Target, a pathogenicity island protein: MKVAEKPSIDKRAERIGLITGISDEIYFCSISRISTVYLERLNKYEWMAWRETYLPNSDKLKSHRLIARGGIRYVLSEAKKYIKYVTR

Starting binder, a nanobody (VHH): QVQLQESGGGLVQAGGSLRLSCAASGSIFRIFGTDWDRQAPGKQRELVATIASMGYTDYADSVKGRFTISRDNAKNTVYLQMNSLKPEDTAVYYCNAIIESSDRGFGRYWGQGTQVTVSS

Structure prediction before any mutation:
């Protein structure tokens, strides 16, 4: 009997509303007309999630905010909370 | 069409400094993680330095304290400042980056390389 495999990072990110940019490296979700949440791999063990906000009528960055840094499970959990809060 | 181009290589005496540039051009929305690699004759390519989107940096042990990676977002350019150069740093240096194009497609792109030669 085969034990079910753990879902891939792509699948786990999709479950919280992220779109795969490059598998195992970067994921994203637009949360408004001018804001995007990113999830990026930093190294073998660490990930970072942050939000970027752009100037209206421009692709220029206005500001950014760290959501979380750490292991994938922790960062996905914090990104999920953040996305739910800002898109309610 | 997205392209990366390295510049700044050359011949320098041991103990000297060089600054390499990796400039991105084309239909670019955002540049994310960027790496500098190097390859010396007869050796395997190795990671030298990396800079993530939010500024997290990491370095190969052999260059820590001597090399600094940095980014100028206004110019879509990443730099590698190389100080206290040694003959062992002689190599072709390549940059690569994750880039989101204006069409919202992600990809990893590589430059053609720039030669750094450190004389003893």
């Amino acid at each position: 009997m085969k034990v079910a495999e753990k879902p891939s990072i792509d699948k786990r990110a999709e479950r919280i509303g992220l779109i795969t940019g490059i598998s195992d490296e970067i994921y994203f979700c637009s949360i408004s007309r001018i804001s995007t949440v990113y999830l990026e791999r930093l190294n073998k063990y660490e990930w970072m999630a942050w939000r970027e906000t752009y100037l209206p009528n421009s692709d220029k960055l206005k500001s950014h905010r760290l959501i979380a840094r750490g292991g994938i499970r922790y960062v996905l959990s914090e990104a999920k909370k953040y996305i739910k809060y800002v898109t309610r | 069409q997205v392209q990366l181009q390295e510049s700044g290589g050359g011949l320098v005496q041991a103990g000297g400094s060089l600054r390499l540039s990796c400039a991105a051009s084309g239909s670019i929305f955002r540049i994310f993680g960027t790496d500098w690699d190097r390859q010396a004759p007869g050796k395997q390519r190795e990671l030298v330095a990396t800079i993530a989107s939010m500024g997290y940096t990491d370095y190969a042990d052999s260059v820590k304290g001597r090399f600094t990676i940095s980014r100028d977002n206004a110019k879509n350019t990443v730099y590698l400042q190389m100080n206290s150069l040694k003959p062992e740093d002689t190599a072709v240096y390549y940059c690569n980056a994750i880039i989101e194009s204006s069409d919202r497609g992600f990809g990893r792109y590589w430059g053609q390389g720039t030669q750094v030669t450190v004389s003893s």

The site lies mostly on the target's strands, with a few loop residues contributing. It mixes nonpolar and aromatic side chains, including Ile22, Ile26, Phe28, Tyr38, Met48 and Trp50, with charged ones such as Glu25, Glu40, Glu52, Asp59 and Arg69. All three binder CDRs reach it. Numbering is sequential along each chain and follows no antibody scheme.

Structures and binding outcomes here are all computed, not measured. Each variant is built on the reference, the best design so far, and compared with it.

## Phe32Leu

With Phe32Leu, the predicted affinity for the target falls. In CDR1, Phe32 lies against target Ile26, Tyr38 and Trp50, whereas leucine only grazes Ile26. Contacts elsewhere shift too, with both gains and losses. Leucine is hydrophobic but probably lacks the breadth to span this largely aromatic patch.

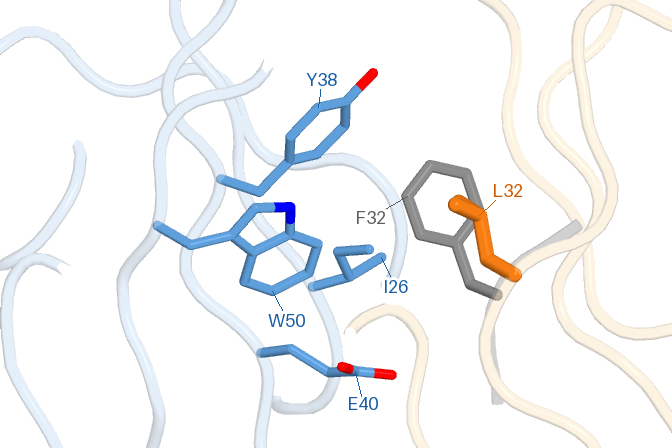
Phe32Leu with target Ile26, Tyr38, Glu40 and Trp50, showing the old side chain in gray, the new in orange and target residues in blue. Throughout, dashed lines are the polar contacts of just the one model drawn; some don't hold up in repeat predictions, and the text doesn't count them.

## Met54Ser

There is reason to expect that Met54Ser makes binding weaker. The flexible methionine in CDR2 nestles among target Met48, Trp50, His64 and Leu66. Short, polar serine reaches only Met48, presumably leaving nonpolar surface uncovered.

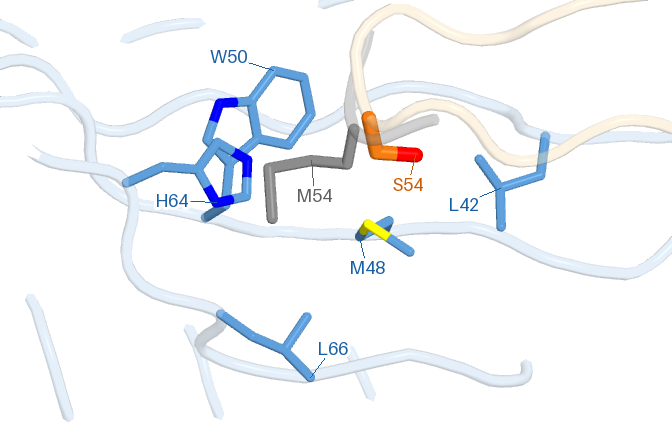
Met54Ser with target Leu42, Met48, Trp50, His64 and Leu66.

## Phe106Tyr

Against the reference, Phe106Tyr ranks lower for predicted binding. Both rings at this CDR3 position rest on target Gly21, Ile22, Ile26 and Phe28, so the contacts do not explain the loss. The added hydroxyl may be costly to bury in such nonpolar surroundings.

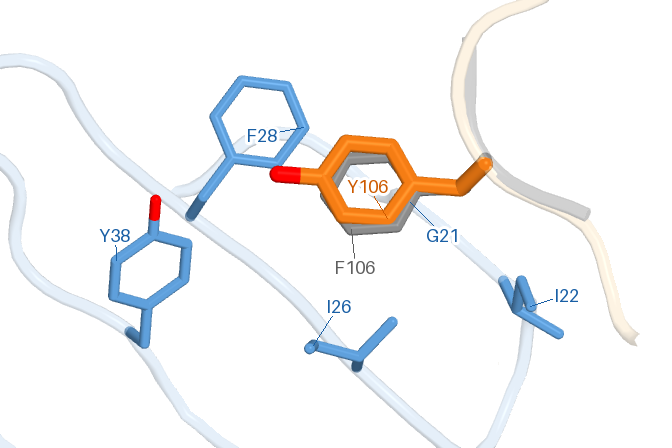
Phe106Tyr with target Gly21, Ile22, Ile26, Phe28 and Tyr38.

## Phe106Asn

Calculations indicate that Phe106Asn strongly disfavors complex formation. No reliable binding geometry emerges, so new contacts cannot be assigned. A small, polar amide is probably a poor substitute for a ring that covers the target's isoleucines and Phe28.

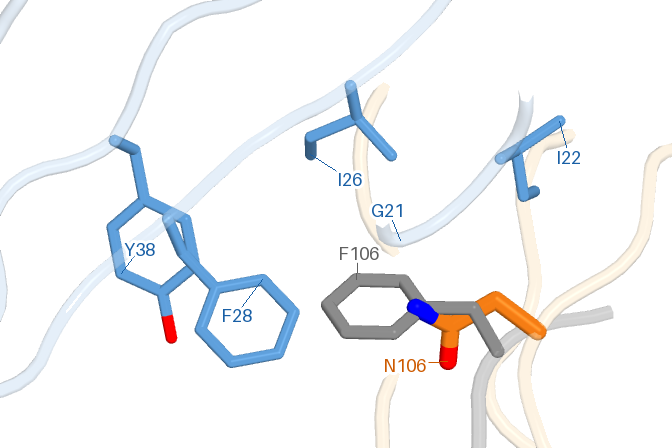
Phe106Asn with target Gly21, Ile22, Ile26, Phe28 and Tyr38.

## Ile98Leu

Ile98Leu versus the reference: weaker predicted binding. In CDR3, Ile98 touches target Ile22 and Glu25; leucine keeps Ile22 but trades Glu25 for Ile26. Since the two side chains are isomers, shape seems to matter, with branching near the backbone fitting better.

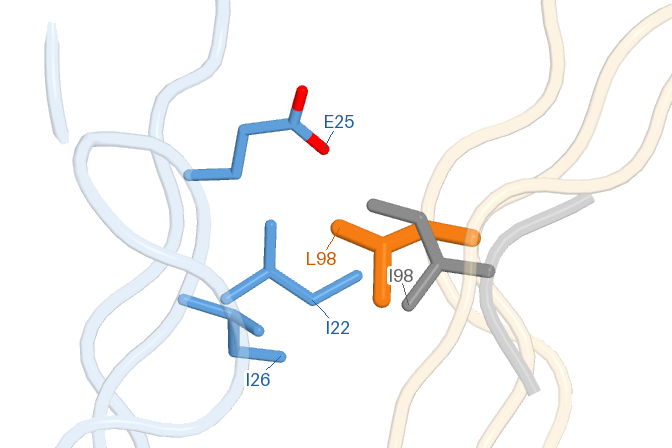
Ile98Leu with target Ile22, Glu25 and Ile26.

## Phe32His + Phe106Pro

With Phe32His + Phe106Pro, predicted affinity falls sharply. The model cannot place the binder with confidence. Both phenylalanines that flank target Ile26 are gone, one replaced by a more polar ring and the other by a residue that constrains the backbone. Their shares of the loss cannot be separated.

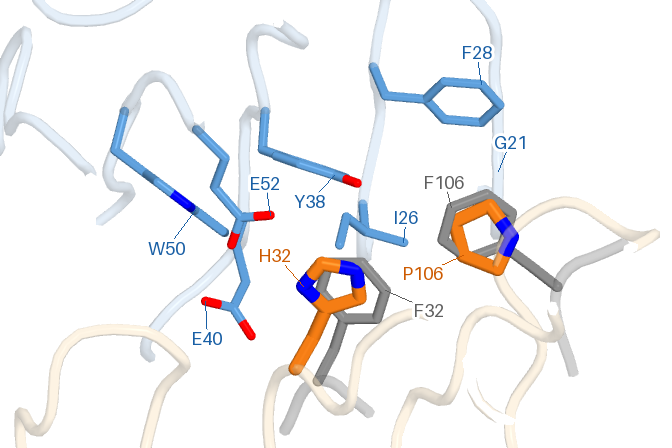
Phe32His + Phe106Pro with target Gly21, Ile26, Phe28, Tyr38, Glu40, Trp50 and Glu52.

## Phe106Arg

Phe106Arg is expected to make binding much weaker. Again the binding mode is uncertain. Arginine is large, but brings a charge to the nonpolar surface around target Ile22, Ile26 and Phe28. Together with tyrosine and asparagine, it suggests that this position needs an entirely nonpolar side chain.

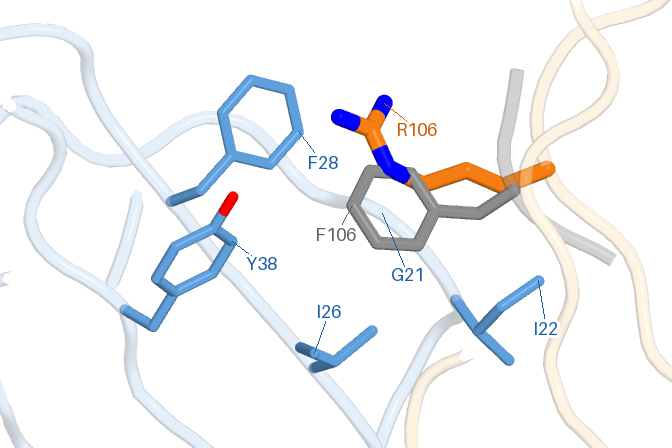
Phe106Arg with target Gly21, Ile22, Ile26, Phe28 and Tyr38.

## Arg108Phe

Compared with the reference, Arg108Phe ranks far lower for predicted binding. Arg108 in CDR3 forms a salt bridge with target Glu25, which phenylalanine cannot do, and the variant has no dependable docked structure. The charge pair may help hold the loop on the neighboring hydrophobic patch.

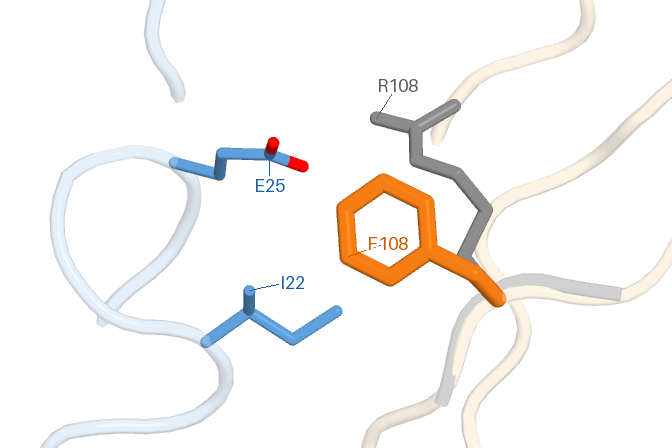
Arg108Phe, laid onto the earlier design's pose, with target Ile22 and Glu25.

## Phe29Met + Tyr56Arg

Calculations indicate that Phe29Met + Tyr56Arg disfavors complex formation. In CDR1, Phe29 leans on target Tyr54 and Asp59, while methionine finds no lasting partner. In CDR2, Tyr56 lies against target Leu42 and Arg69 and hydrogen-bonds to Asn43; arginine keeps only the Arg69 contact, bringing like charges together. Binder Ile98 also loses touch with target Glu25. Either mutation could be responsible.

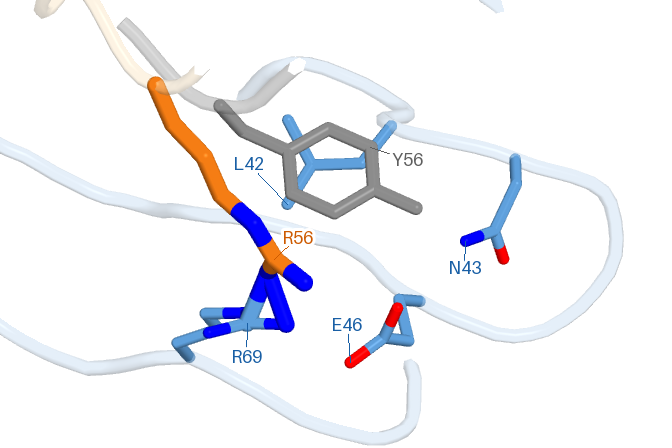
Tyr56Arg with target Leu42, Asn43, Glu46 and Arg69.

## Gly107Ile

Gly107Ile versus the reference: stronger predicted binding. Glycine and isoleucine alike only brush target Ile22, so the contacts do not account for the gain. Isoleucine might stiffen CDR3 between binder Phe106 and Arg108. This variant becomes the reference.

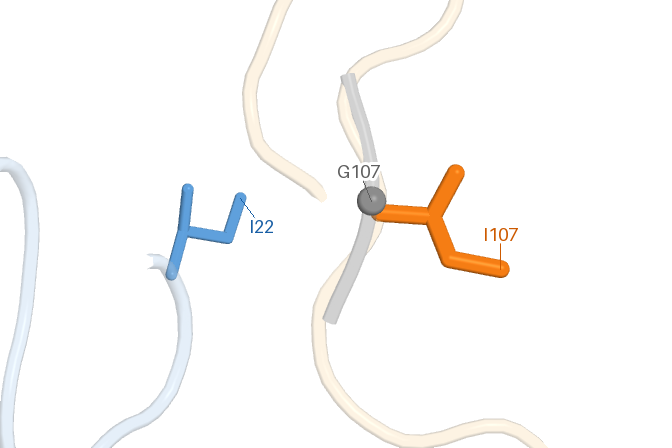
Gly107Ile with target Ile22.

## Tyr56Trp

With Tyr56Trp, predicted affinity falls. Tryptophan stays against target Arg69 and reaches Met48, but gives up the Leu42 contact and the hydrogen bond to Asn43. Like arginine, it fails to reproduce tyrosine's fit to this target loop, which suggests that a larger ring is no substitute.

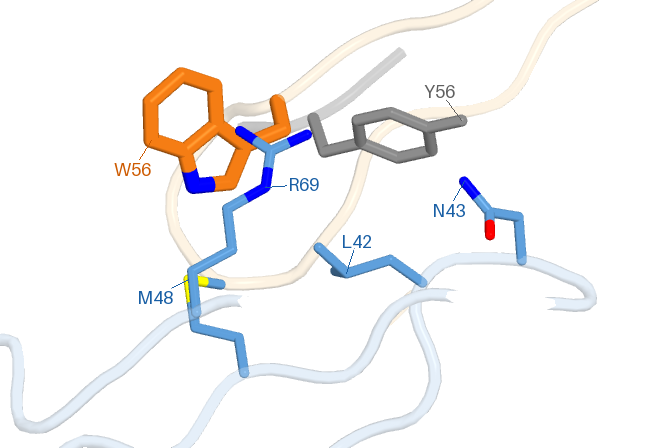
Tyr56Trp with target Leu42, Asn43, Met48 and Arg69.

## Ser53Gly + Ser102Arg

There is reason to expect that Ser53Gly + Ser102Arg makes binding stronger. In CDR2, glycine keeps the backbone hydrogen bond to target Glu40 but loses serine's side-chain bond to it and the contact with Trp50. Binder Tyr56 also loses its bond to target Asn43. In CDR3, Ser102 has no consistent partner, whereas arginine forms a salt bridge with target Asp59. That bridge is a plausible source of the gain, but neither mutation is tested alone. Both are carried forward.

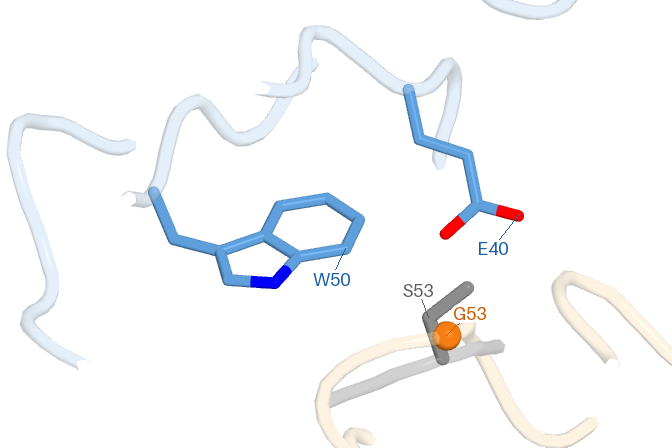
Ser53Gly with target Glu40 and Trp50.

## Gly55Asp

Against the reference, Gly55Asp ranks higher for predicted binding. Gly55 in CDR2 makes no persistent contact, and aspartate only skims target Met48. Nearby, however, binder Ala52 now meets target Leu42, and binder Tyr56 regains its hydrogen bond to target Asn43. The benefit may therefore be indirect, through the seating of the loop. Asp55 joins the reference.

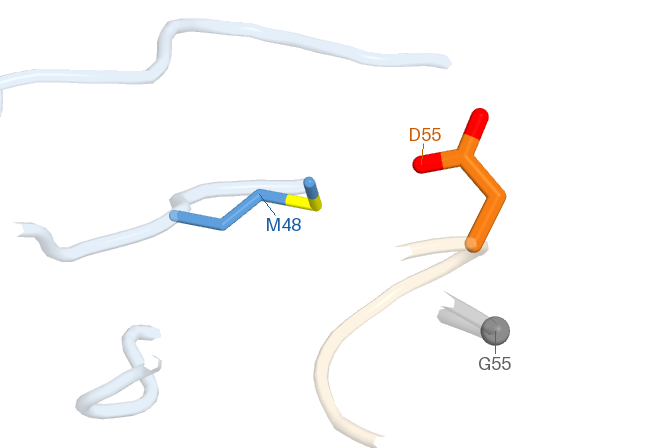
Gly55Asp with target Met48.

## Arg30Lys

Calculations indicate that Arg30Lys is roughly neutral toward complex formation. In CDR1, Arg30 forms a salt bridge with target Glu52, rests on Tyr54 and hydrogen-bonds to the Asp59 backbone. Lysine keeps only the bridge and lies against Glu52, while binder Phe32 gains contact with target Glu40. The positive charge appears to be what counts. The reference keeps arginine.

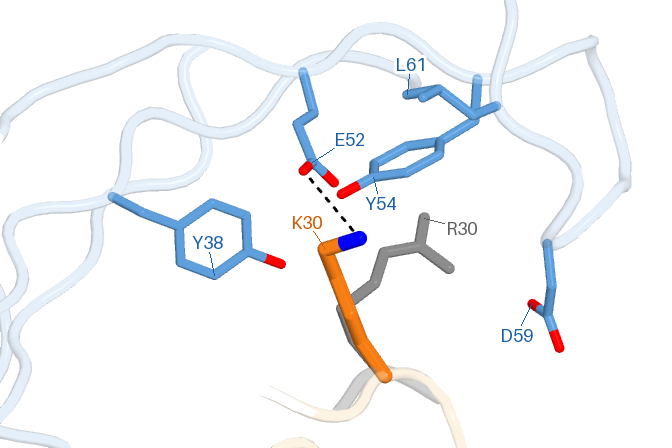
Arg30Lys with target Tyr38, Glu52, Tyr54, Asp59 and Leu61.

## Gly33Lys

Gly33Lys versus the reference: about equivalent in predicted binding. The backbone hydrogen bond from this CDR1 position to target Glu40 survives. Lysine adds a bond to the backbone of target Leu42, but binder Ala52 loses contact with that residue, and the changes may cancel. Glycine stays.

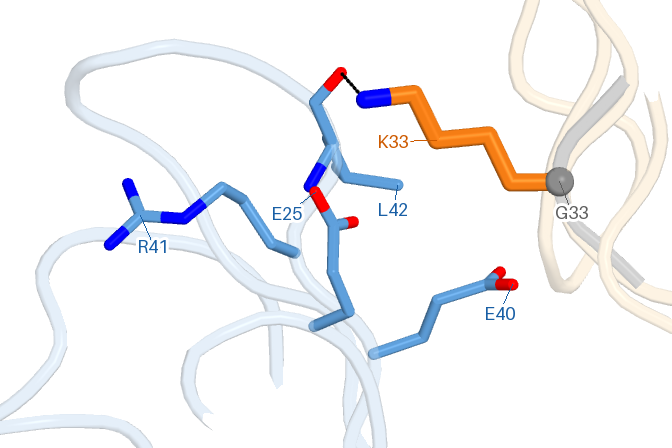
Gly33Lys with target Glu25, Glu40, Arg41 and Leu42.

## Gly33Tyr

With Gly33Tyr, predicted affinity falls. Tyrosine keeps the backbone bond to target Glu40 and adds contact with Leu42, while binder Phe32 also reaches target Glu40. These additions do not explain the decline. Since lysine is tolerated, the rigid ring may be harder to accommodate than a flexible chain.

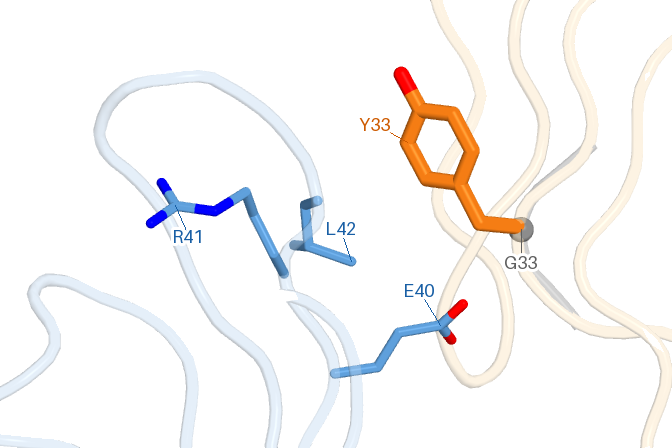
Gly33Tyr with target Glu40, Arg41 and Leu42.

## The final design

The best design carries Ser53Gly + Gly55Asp + Ser102Arg + Gly107Ile. It is predicted to bind far better than the starting nanobody, and its interface is modelled with confidence.

Final sequence: QVQLQESGGGLVQAGGSLRLSCAASGSIFRIFGTDWDRQAPGKQRELVATIAGMDYTDYADSVKGRFTISRDNAKNTVYLQMNSLKPEDTAVYYCNAIIESRDRGFIRYWGQGTQVTVSS

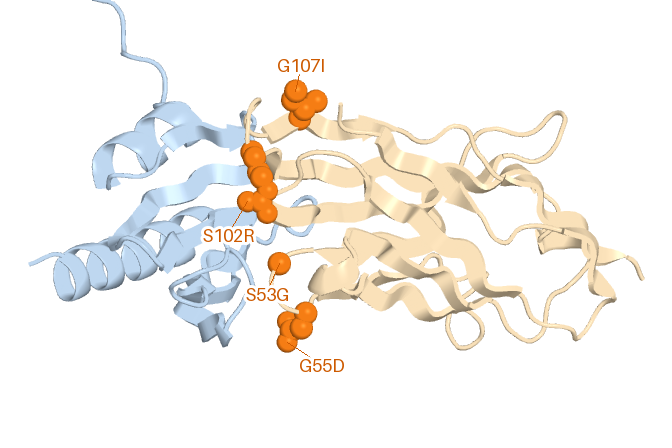
The whole final complex, with the target in pale blue, the binder in pale orange and side chains that differ from the start as orange spheres.

## What the target wants

The predictions favor a closely fitted hydrophobic core. Binder Phe106 covers the target surface around Ile22, Ile26 and Phe28, and binder Phe32 spans target Ile26, Tyr38 and Trp50. Position 54 suits a long nonpolar chain beside target Met48 and Leu66, position 98 prefers isoleucine to leucine, and position 56 suits tyrosine, which meets target Leu42, Asn43 and Arg69.

Around this core, they favor positive charges facing the target's acids: binder Arg108 at Glu25, arginine or lysine at position 30 facing Glu52, and probably Arg102 at Asp59. Binder positions 33 and 53 bond to target Glu40 through the backbone, for which glycine suffices. Ile107 and Asp55 improve predicted binding with little direct contact, perhaps by shaping their loops.

The changes to avoid are polar or charged groups at binder position 106, the smaller replacements tried at 32 and 54, loss of the charge at 108, tryptophan at 56 and tyrosine at 33.